Mutating a nanobody against a TPP-binding domain protein

The target is a thiamine pyrophosphate enzyme TPP-binding domain-containing protein.

Target sequence: MSQLTLSEIALELLRRHPDAVIVSTCGFTSRELFNAADRPENFYLVGSMGMAAPIALGIALARPGRTVIALDGDGSLLMNLNVLPLLAAAGADLLHVVADNGMHESTGGQRTVQQADFTALARAAGYPHTVLVTDADELRAARLGPGLTLLHVLTGPRTAGAGRRVTHTPQELVSRVRTALAAPAPTTPTTPAAPARGTVLAGAAA

Starting nanobody, numbered sequentially along the chain: QVQLVESGGGLVQVGGSLRLSCVVSGSIENLALTGWYRQAPGKRREMVADIFDSGSAFYAGSVKGRFTISRDNAKKTSYLQMNNVKPEDTGVYYCRLLRAGDYWGQGTQVTVSS

This is the structural model for those sequences.
């Protein structure tokens, strides 16, 4: 059974919610998201571990109806566990993802002393929904909302030196997200609107 | 910049087989997540199959065991092999590529006749 990659997590989330705003923690998490699916709606944090969830919370409160994803690593969430009761108390409607590359013991194994039980922590903090995912089939089948959800995903080890570093400046990142957030909210949140650019009216004409 | 062109659609008899192709052109390094969707008249577009660059493939329940998605990374091409087709498989089939952007082809008609 092949281990999930952050690329697969990002692509599955975007398959479900192509208009999602993703706030990703600094370091390899943002680097991997950038290489997998860079888009104006991605906000890559620089140097601020533990801030992905609070920033995503602010966006979710400011843009109700918009799908908002906080993308954390296990290390970044451990650095700021108090975000869990903060998000729970706010009643945020957002998806809080923990991409947990764990120690080498994560293959086939469950929670070791080196892996925090993030679903238990989130439940104790008041999250109404928590999901643990260990492979691609479980990710595809997972129910990820509505309402505040912690998605704990076990991933394989990161490849050292893989992919390009984020090339956008902090100013560009803020500008891109502000522009993306100024757009009207999507009209049909339950299924993706067929992307208009590749769909021709004559496509029905076959 | 990135274009997806479907081909291989047409008329096929119930129980028959058909192979759809989607060629990706333009400035793109890999195929990341490629998929096939379909839309029957009066219905919403639905996922048929998709495949990650890892090789993990997923199918709608209605086609599982009959359809197979595959890809040829060297040719930047995704394939949908449709076997034992049924009337409910009739519709416009769209290729989807998800990577740095969300790209869709223009669609190819598949019509299953009795």
């Amino acid at each position: 059974m092949s281990q999930l990659t952050l690329s697969e997590i990002a692509l599955e989330l975007l398959r479900r919610h192509p208009d999602a705003v993703i706030v990703s923690t600094c370091g390899f998490t943002s680097r991997e998201l950038f290489n997998a699916a860079d888009r104006p709606e991605n906000f890559y944090l620089v140097g601020s571990m533990g801030m992905a969830a609070p920033i995503a919370l602010g966006i979710a409160l400011a843009r109700p109806g918009r799908t908002v994803i906080a993308l954390d690593g296990d290390g970044s969430l451990l650095m700021n566990l108090n975000v869990l009761p903060l998000l729970a108390a706010a009643g945020a409607d957002l998806l809080h993802v923990v991409a947990d590359n764990g120690m080498h013991e994560s293959t086939g194994g469950q929670r070791t002393v080196q892996q925090a039980d993030f679903t238990a922590l989130a439940r104790a903090a008041g999250y109404p929904h928590t999901v643990l995912v260990t492979d691609a089939d479980e990710l595809r089948a997972a129910r990820l909302g509505p309402g505040l959800t912690l998605l704990h995903v076990l991933t394989g080890p990161r490849t050292a030196g893989a992919g390009r570093r984020v090339t956008h400046t902090p100013q560009e990142l803020v500008s891109r997200v502000r522009t993306a957030l100024a757009a009207p909210a999507p009209t049909t949140p339950t299924t993706p609107a067929a992307p208009a650019r590749g769909t021709v009216l004559a496509g029905a004409a076959a | 910049q990135v274009q997806l062109v479907e081909s291989g659609g047409g008329l096929v008899q119930v129980g028959g087989s058909l192979r759809l192709s989607c060629v990706v052109s333009g400035s793109i390094e890999n195929l990341a997540l490629t998929g096939w969707y379909r839309q029957a008249p009066g219905k919403r577009r639905e996922m048929v199959a998709d495949i990650f660059d890892s090789g993990s493939a997923f199918y709608a329940g209605s086609v599982k065991g009959r359809f197979t998605i595959s890809r040829d990374n060297a040719k930047k091409t995704s394939y949908l092999q449709m076997n034992n087709v049924k009337p409910e498989d009739t519709g416009v089939y769209y290729c989807r590529l998800l990577r740095a952007g969300d790209y869709w082809g223009q669609g190819t008609q598949v019509t299953v006749s009795s």

Every structure and binding verdict here comes from computation, not experiment.

1. How does D50N with R99D compare with the incumbent, the starting nanobody? It probably underperforms by a wide margin. In the incumbent, CDR2 residue D50 forms a salt bridge with target R140, while R99 in CDR3 only grazes the target. The variant has no reliable docking arrangement. Losing the bridge could explain this, but the charge reversal at 99 may also contribute.

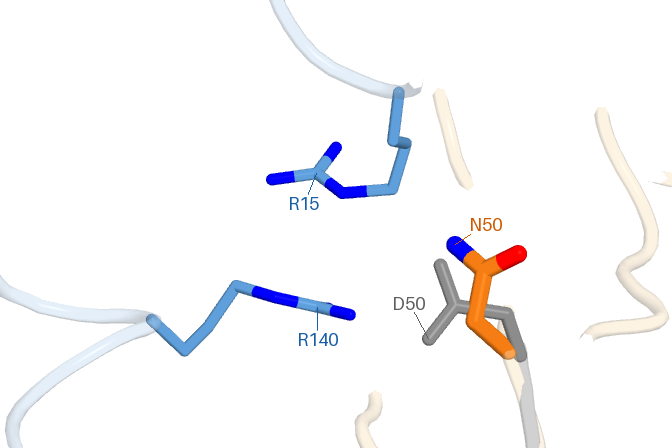
D50N near target R15 and R140, overlaid on the incumbent's pose, with the old side chain gray, the new one orange and target residues blue. Dashes in these pictures mark polar contacts in a single prediction; a bond that most other predictions lack is treated as absent in the text.

2. Should F58H go into affinity maturation? No, it is predicted to undermine binding. F58 in CDR2 rests against target A136, D137 and R140. The pose shifts, and histidine keeps only R140, perhaps because its smaller, more polar ring covers this patch poorly.

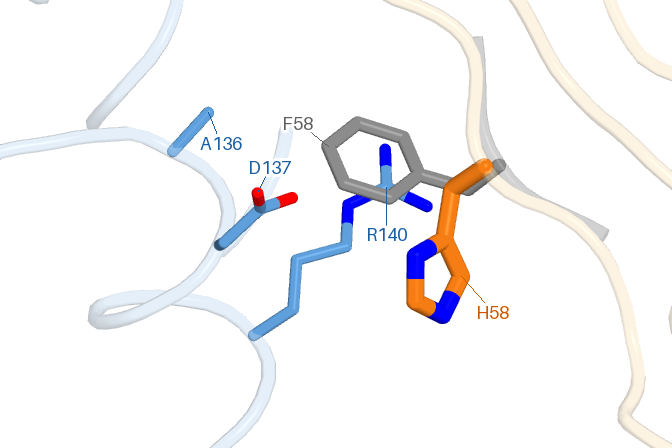
F58H with target A136, D137 and R140.

3. Does F58Y improve binding over the incumbent? No, predicted binding declines. Tyrosine still lies against target A136 and R140, but loses D137 as the binder shifts. Together with the histidine result, this suggests that the patch prefers a nonpolar side chain.

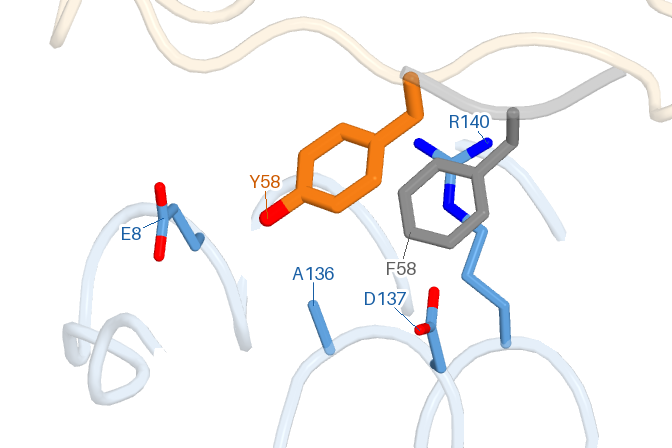
F58Y with target E8, A136, D137 and R140.

4. How does D50E measure up? It probably underperforms the incumbent. Glutamate keeps the salt bridge to target R140 and adds a bridge and packing with target R15. These gains do not explain the decline, though the longer side chain may push the binder into a less favorable position.

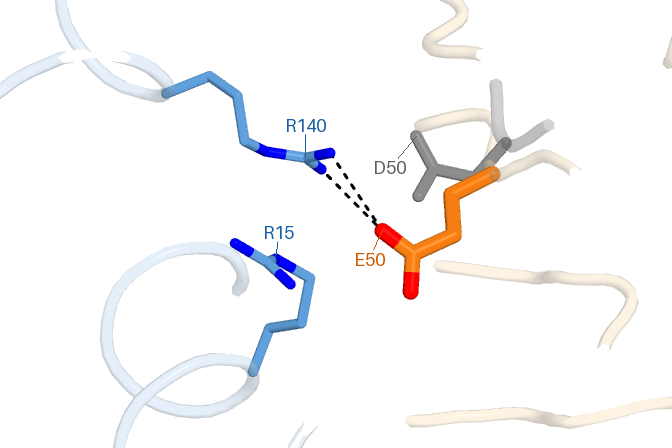
D50E with target R15 and R140.

5. Should F52K and L98T go forward? No, they seem to undermine predicted binding severely. Binder F52 sits against target E8 and L11, and binder L98 against target L14 and R15. With both replaced by polar residues, the variant finds no dependable pose. Lost hydrophobic packing is a likely cause, though neither mutation is tested alone.

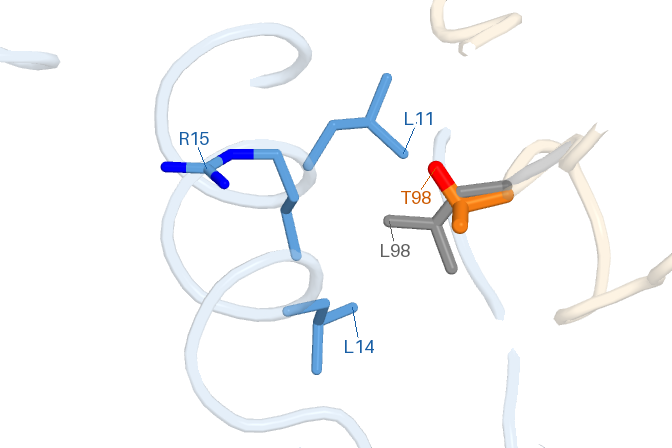
L98T near target L11, L14 and R15, overlaid on the incumbent's pose.

6. Is binding better with R96I and A100E? No, it is predicted to fall sharply. In the incumbent's CDR3, R96 leans on target R15, and A100 brushes the target from A36 to R39. The variant's placement is uncertain. Isoleucine may lack arginine's reach, or glutamate may be repelled by target D38.

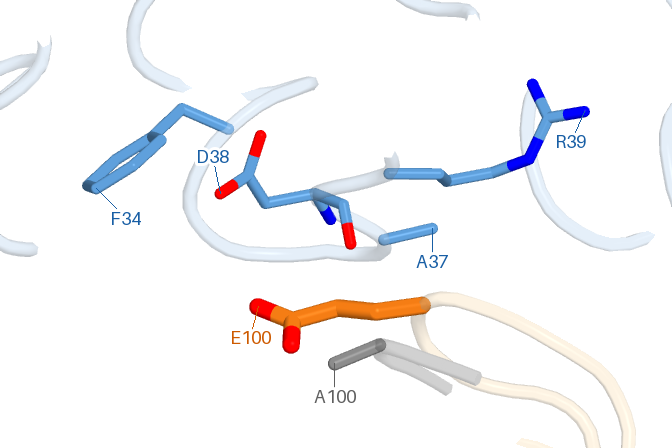
A100E near target F34, A37, D38 and R39, overlaid on the incumbent's pose.

7. How does S54T with R99A fare? It probably outperforms the incumbent, and it takes over that role. In CDR2, threonine keeps serine's hydrogen bond to target E8 and adds packing there, plausibly through its extra methyl group. Binder A99, like the arginine before it, meets the target only lightly. The pose shifts, bringing binder D102 against target P18. Either mutation could account for the gain.

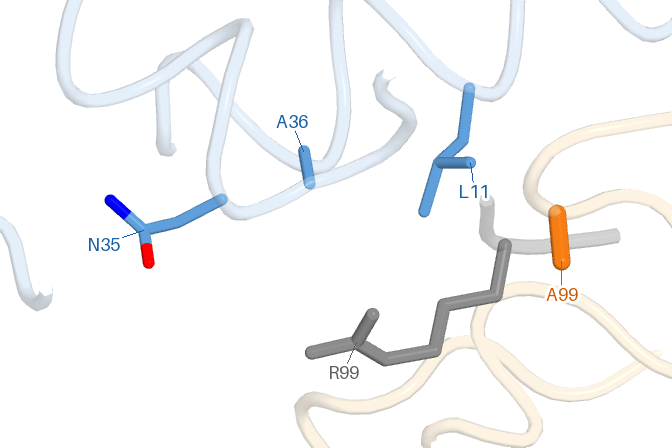
R99A with target L11, N35 and A36.

8. Do D50N and A100V belong in the next round? No, they are expected to weaken binding greatly. Binder A100 has only glancing contact with target D38 and R39, whereas binder D50 supplies the salt bridge to target R140. No convincing pose emerges. Both pairs containing D50N fare this way, which points to the lost charge without isolating it.

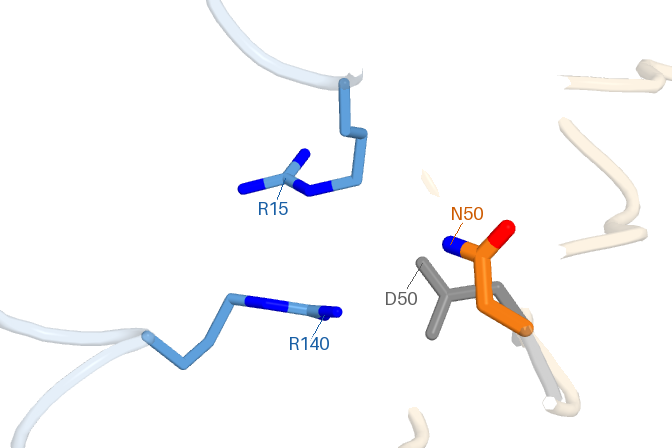
D50N near target R15 and R140, overlaid on the incumbent's pose.

9. Does A32Y bind better than the incumbent? No, modelled binding declines. In CDR1, tyrosine keeps alanine's contact with target L11 and also reaches target A36. However, the binder shifts, and its F52 loses contact with target L11 and E12. The bulky ring seems to gain at the expense of packing elsewhere.

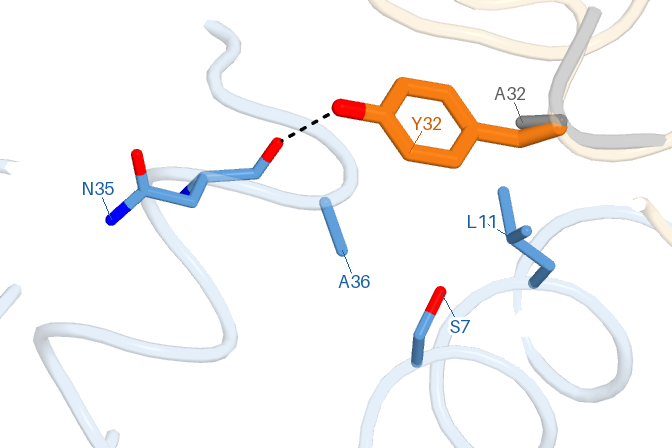
A32Y with target S7, L11, N35 and A36, the old binder overlaid on the new pose.

10. How does D53E with R96Q compare? It probably underperforms the incumbent. There, CDR2 residue D53 hydrogen-bonds to target S7, while binder R96 lies against target R15 and hydrogen-bonds to its backbone despite their like charges. Neither replacement holds a lasting contact, and binder D102 leaves target P18 as the pose shifts. These losses seem to outweigh any relief from charge repulsion.

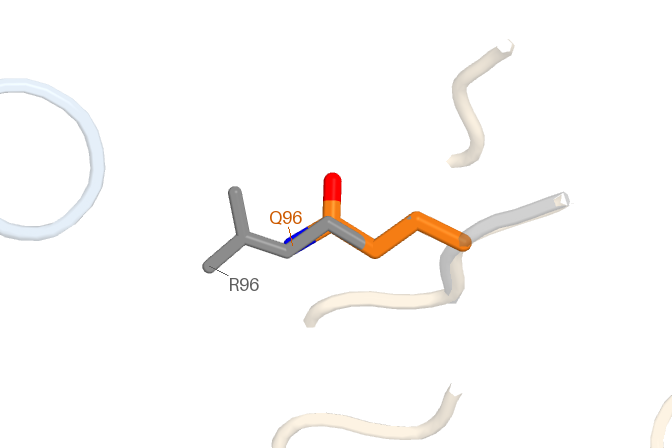
R96Q, the old binder overlaid on the new pose, with no target residue near enough to draw.

11. Should F52V and D102E be adopted? No, they appear to cut predicted binding drastically. The ring of binder F52 spans target E8, L11 and E12, and binder D102 touches target P18. The variant cannot be placed with confidence. Valine may be too small to cover this stretch of helix, although D102E could share the blame.

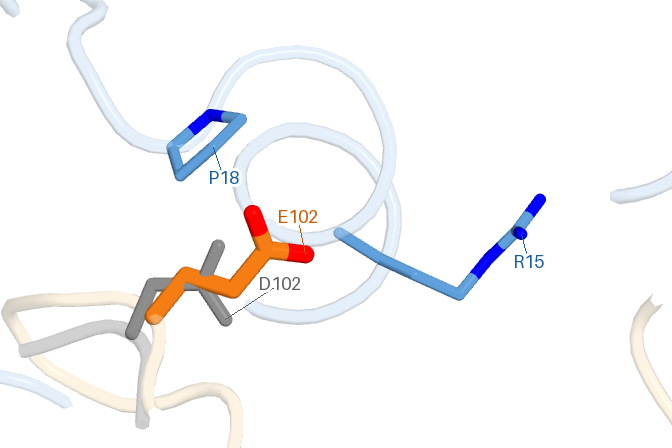
D102E near target R15 and P18, overlaid on the incumbent's pose.

12. Does L33N improve binding? No, the predicted decline is large. L33 in CDR1 nestles against target L11 and R15. Asparagine only skims L11, and the binder adopts a different pose. This lone mutation suggests that hydrophobic packing at 33 helps anchor the interface.

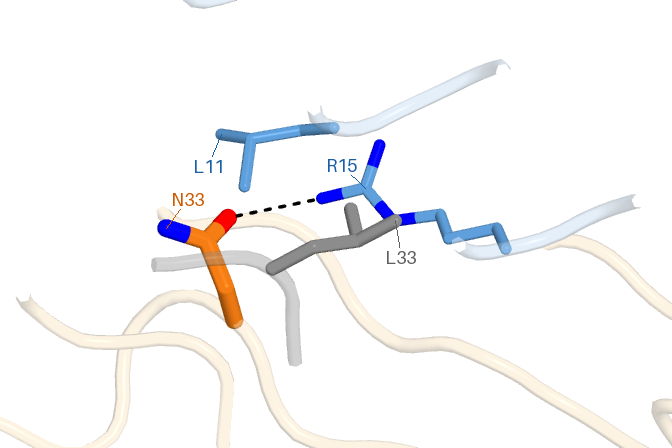
L33N with target L11 and R15.

13. Where does D53N with F58L stand? It probably matches the incumbent, which stays. Despite a shift in pose, binder N53 preserves the hydrogen bond to target S7, and binder L58 preserves the packing with target A136, D137 and R140. Unless their effects cancel, 53 needs no charge and 58 needs nonpolar bulk more than a ring.

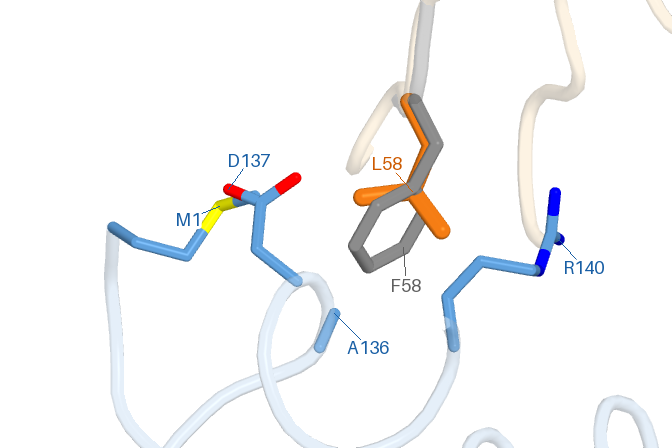
F58L with target M1, A136, D137 and R140, the old binder overlaid on the new pose.

14. Should F52Y and L98I go into affinity maturation? Yes, they seem to boost predicted binding, and this variant becomes the incumbent. In a shifted pose, binder Y52 retains the ring's packing on target E8, L11 and E12 and adds hydrogen bonds to target E12 and R140. Binder I98 keeps target L14 and R15 but gives up L11. The new hydroxyl is a plausible source of the gain, though it is not tested separately.

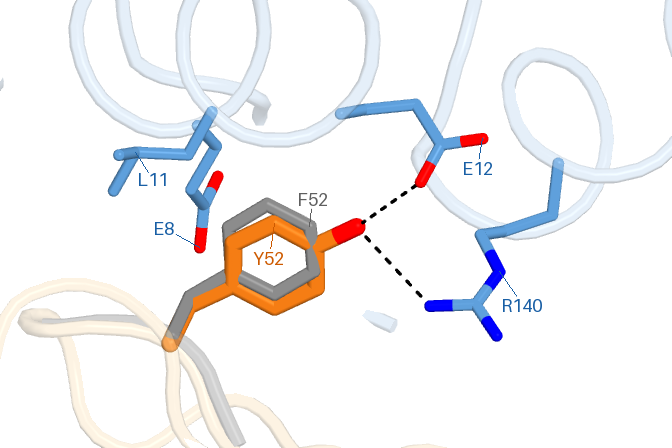
F52Y with target E8, L11, E12 and R140, the old binder overlaid on the new pose.

15. Is binding improved with S56R? Yes, predicted binding improves, making this the new incumbent. In CDR2, serine hydrogen-bonds to target E8. Arginine forms a salt bridge with E8, packs against it and target A136, and hydrogen-bonds to target S2 and the backbone of S2 and Q3. Its length and positive charge appear to suit this site. As the pose shifts, binder R45 meets target P192 and binder D53 meets target L11.

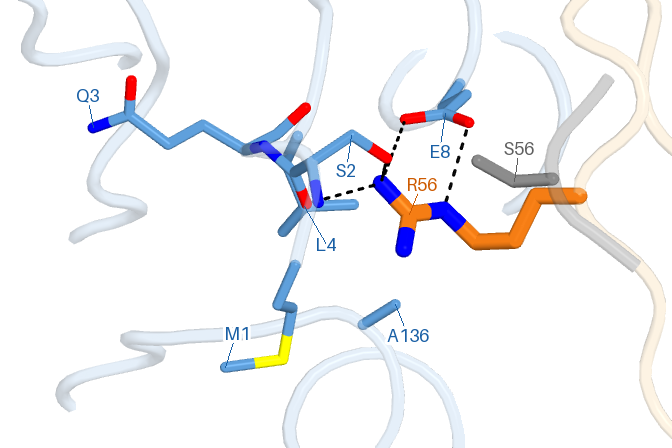
S56R with target M1, S2, Q3, L4, E8 and A136.

16. How does D53E with D102L perform? It probably underperforms the incumbent. Binder L102 touches target P18 as aspartate does, but binder E53 loses the hydrogen bond to target S7 and the packing on target L11. Binder R96 also loses its hydrogen bond to the target R15 backbone. Glutamate may be too long for position 53, as in trial 10, though it never appears alone.

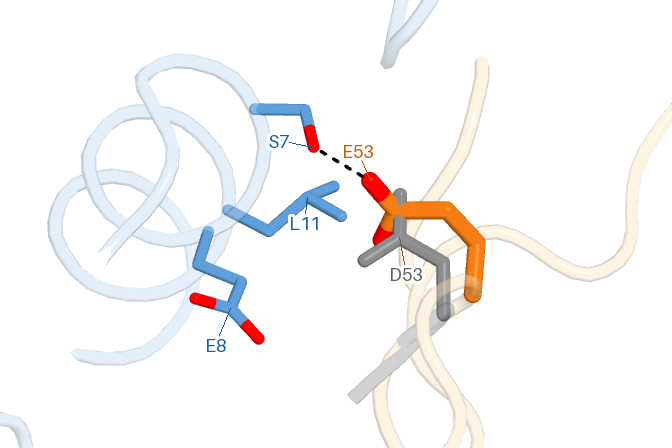
D53E with target S7, E8 and L11.

The best design comes from trial 15 and carries F52Y, S54T, S56R, L98I and R99A. It is predicted to bind far better than the start, with a confidently modelled interface.

Final sequence: QVQLVESGGGLVQVGGSLRLSCVVSGSIENLALTGWYRQAPGKRREMVADIYDTGRAFYAGSVKGRFTISRDNAKKTSYLQMNNVKPEDTGVYYCRLIAAGDYWGQGTQVTVSS

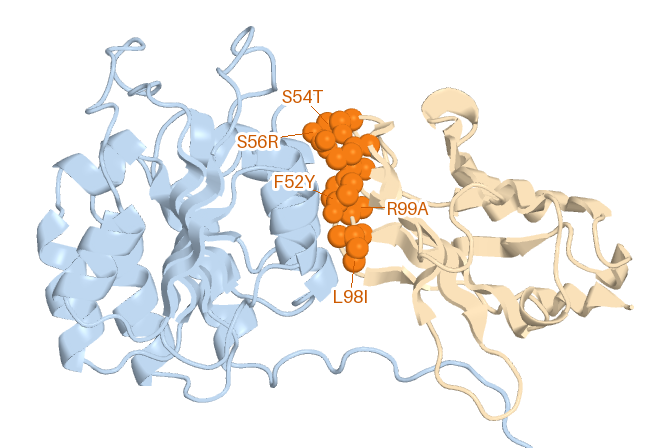
The final complex, with the target pale blue, the binder pale orange and side chains that differ from the start as orange spheres.

The predictions favor a binder that covers the target helix from S7 to R15 and the patch from A136 to R140. Hydrophobic side chains at binder positions 33 and 98 pack around target L11, L14 and R15, and a nonpolar one at 58 covers A136, D137 and R140. An aromatic ring at 52 lies along the helix, where tyrosine can also hydrogen-bond to target E12 and R140.

Around this core, the models favor aspartate at 50 for target R140, a short hydrogen-bonding residue at 53 for target S7, threonine at 54 and arginine at 56 for target E8, and arginine at 96 for the target R15 backbone. They disfavor polar replacements at 33 and 58, a bulky ring at 32 and a longer acid at 50. On the weaker evidence of paired mutations, they also argue against neutralizing 50, lengthening 53, replacing R96, losing the ring at 52 and making 98 polar.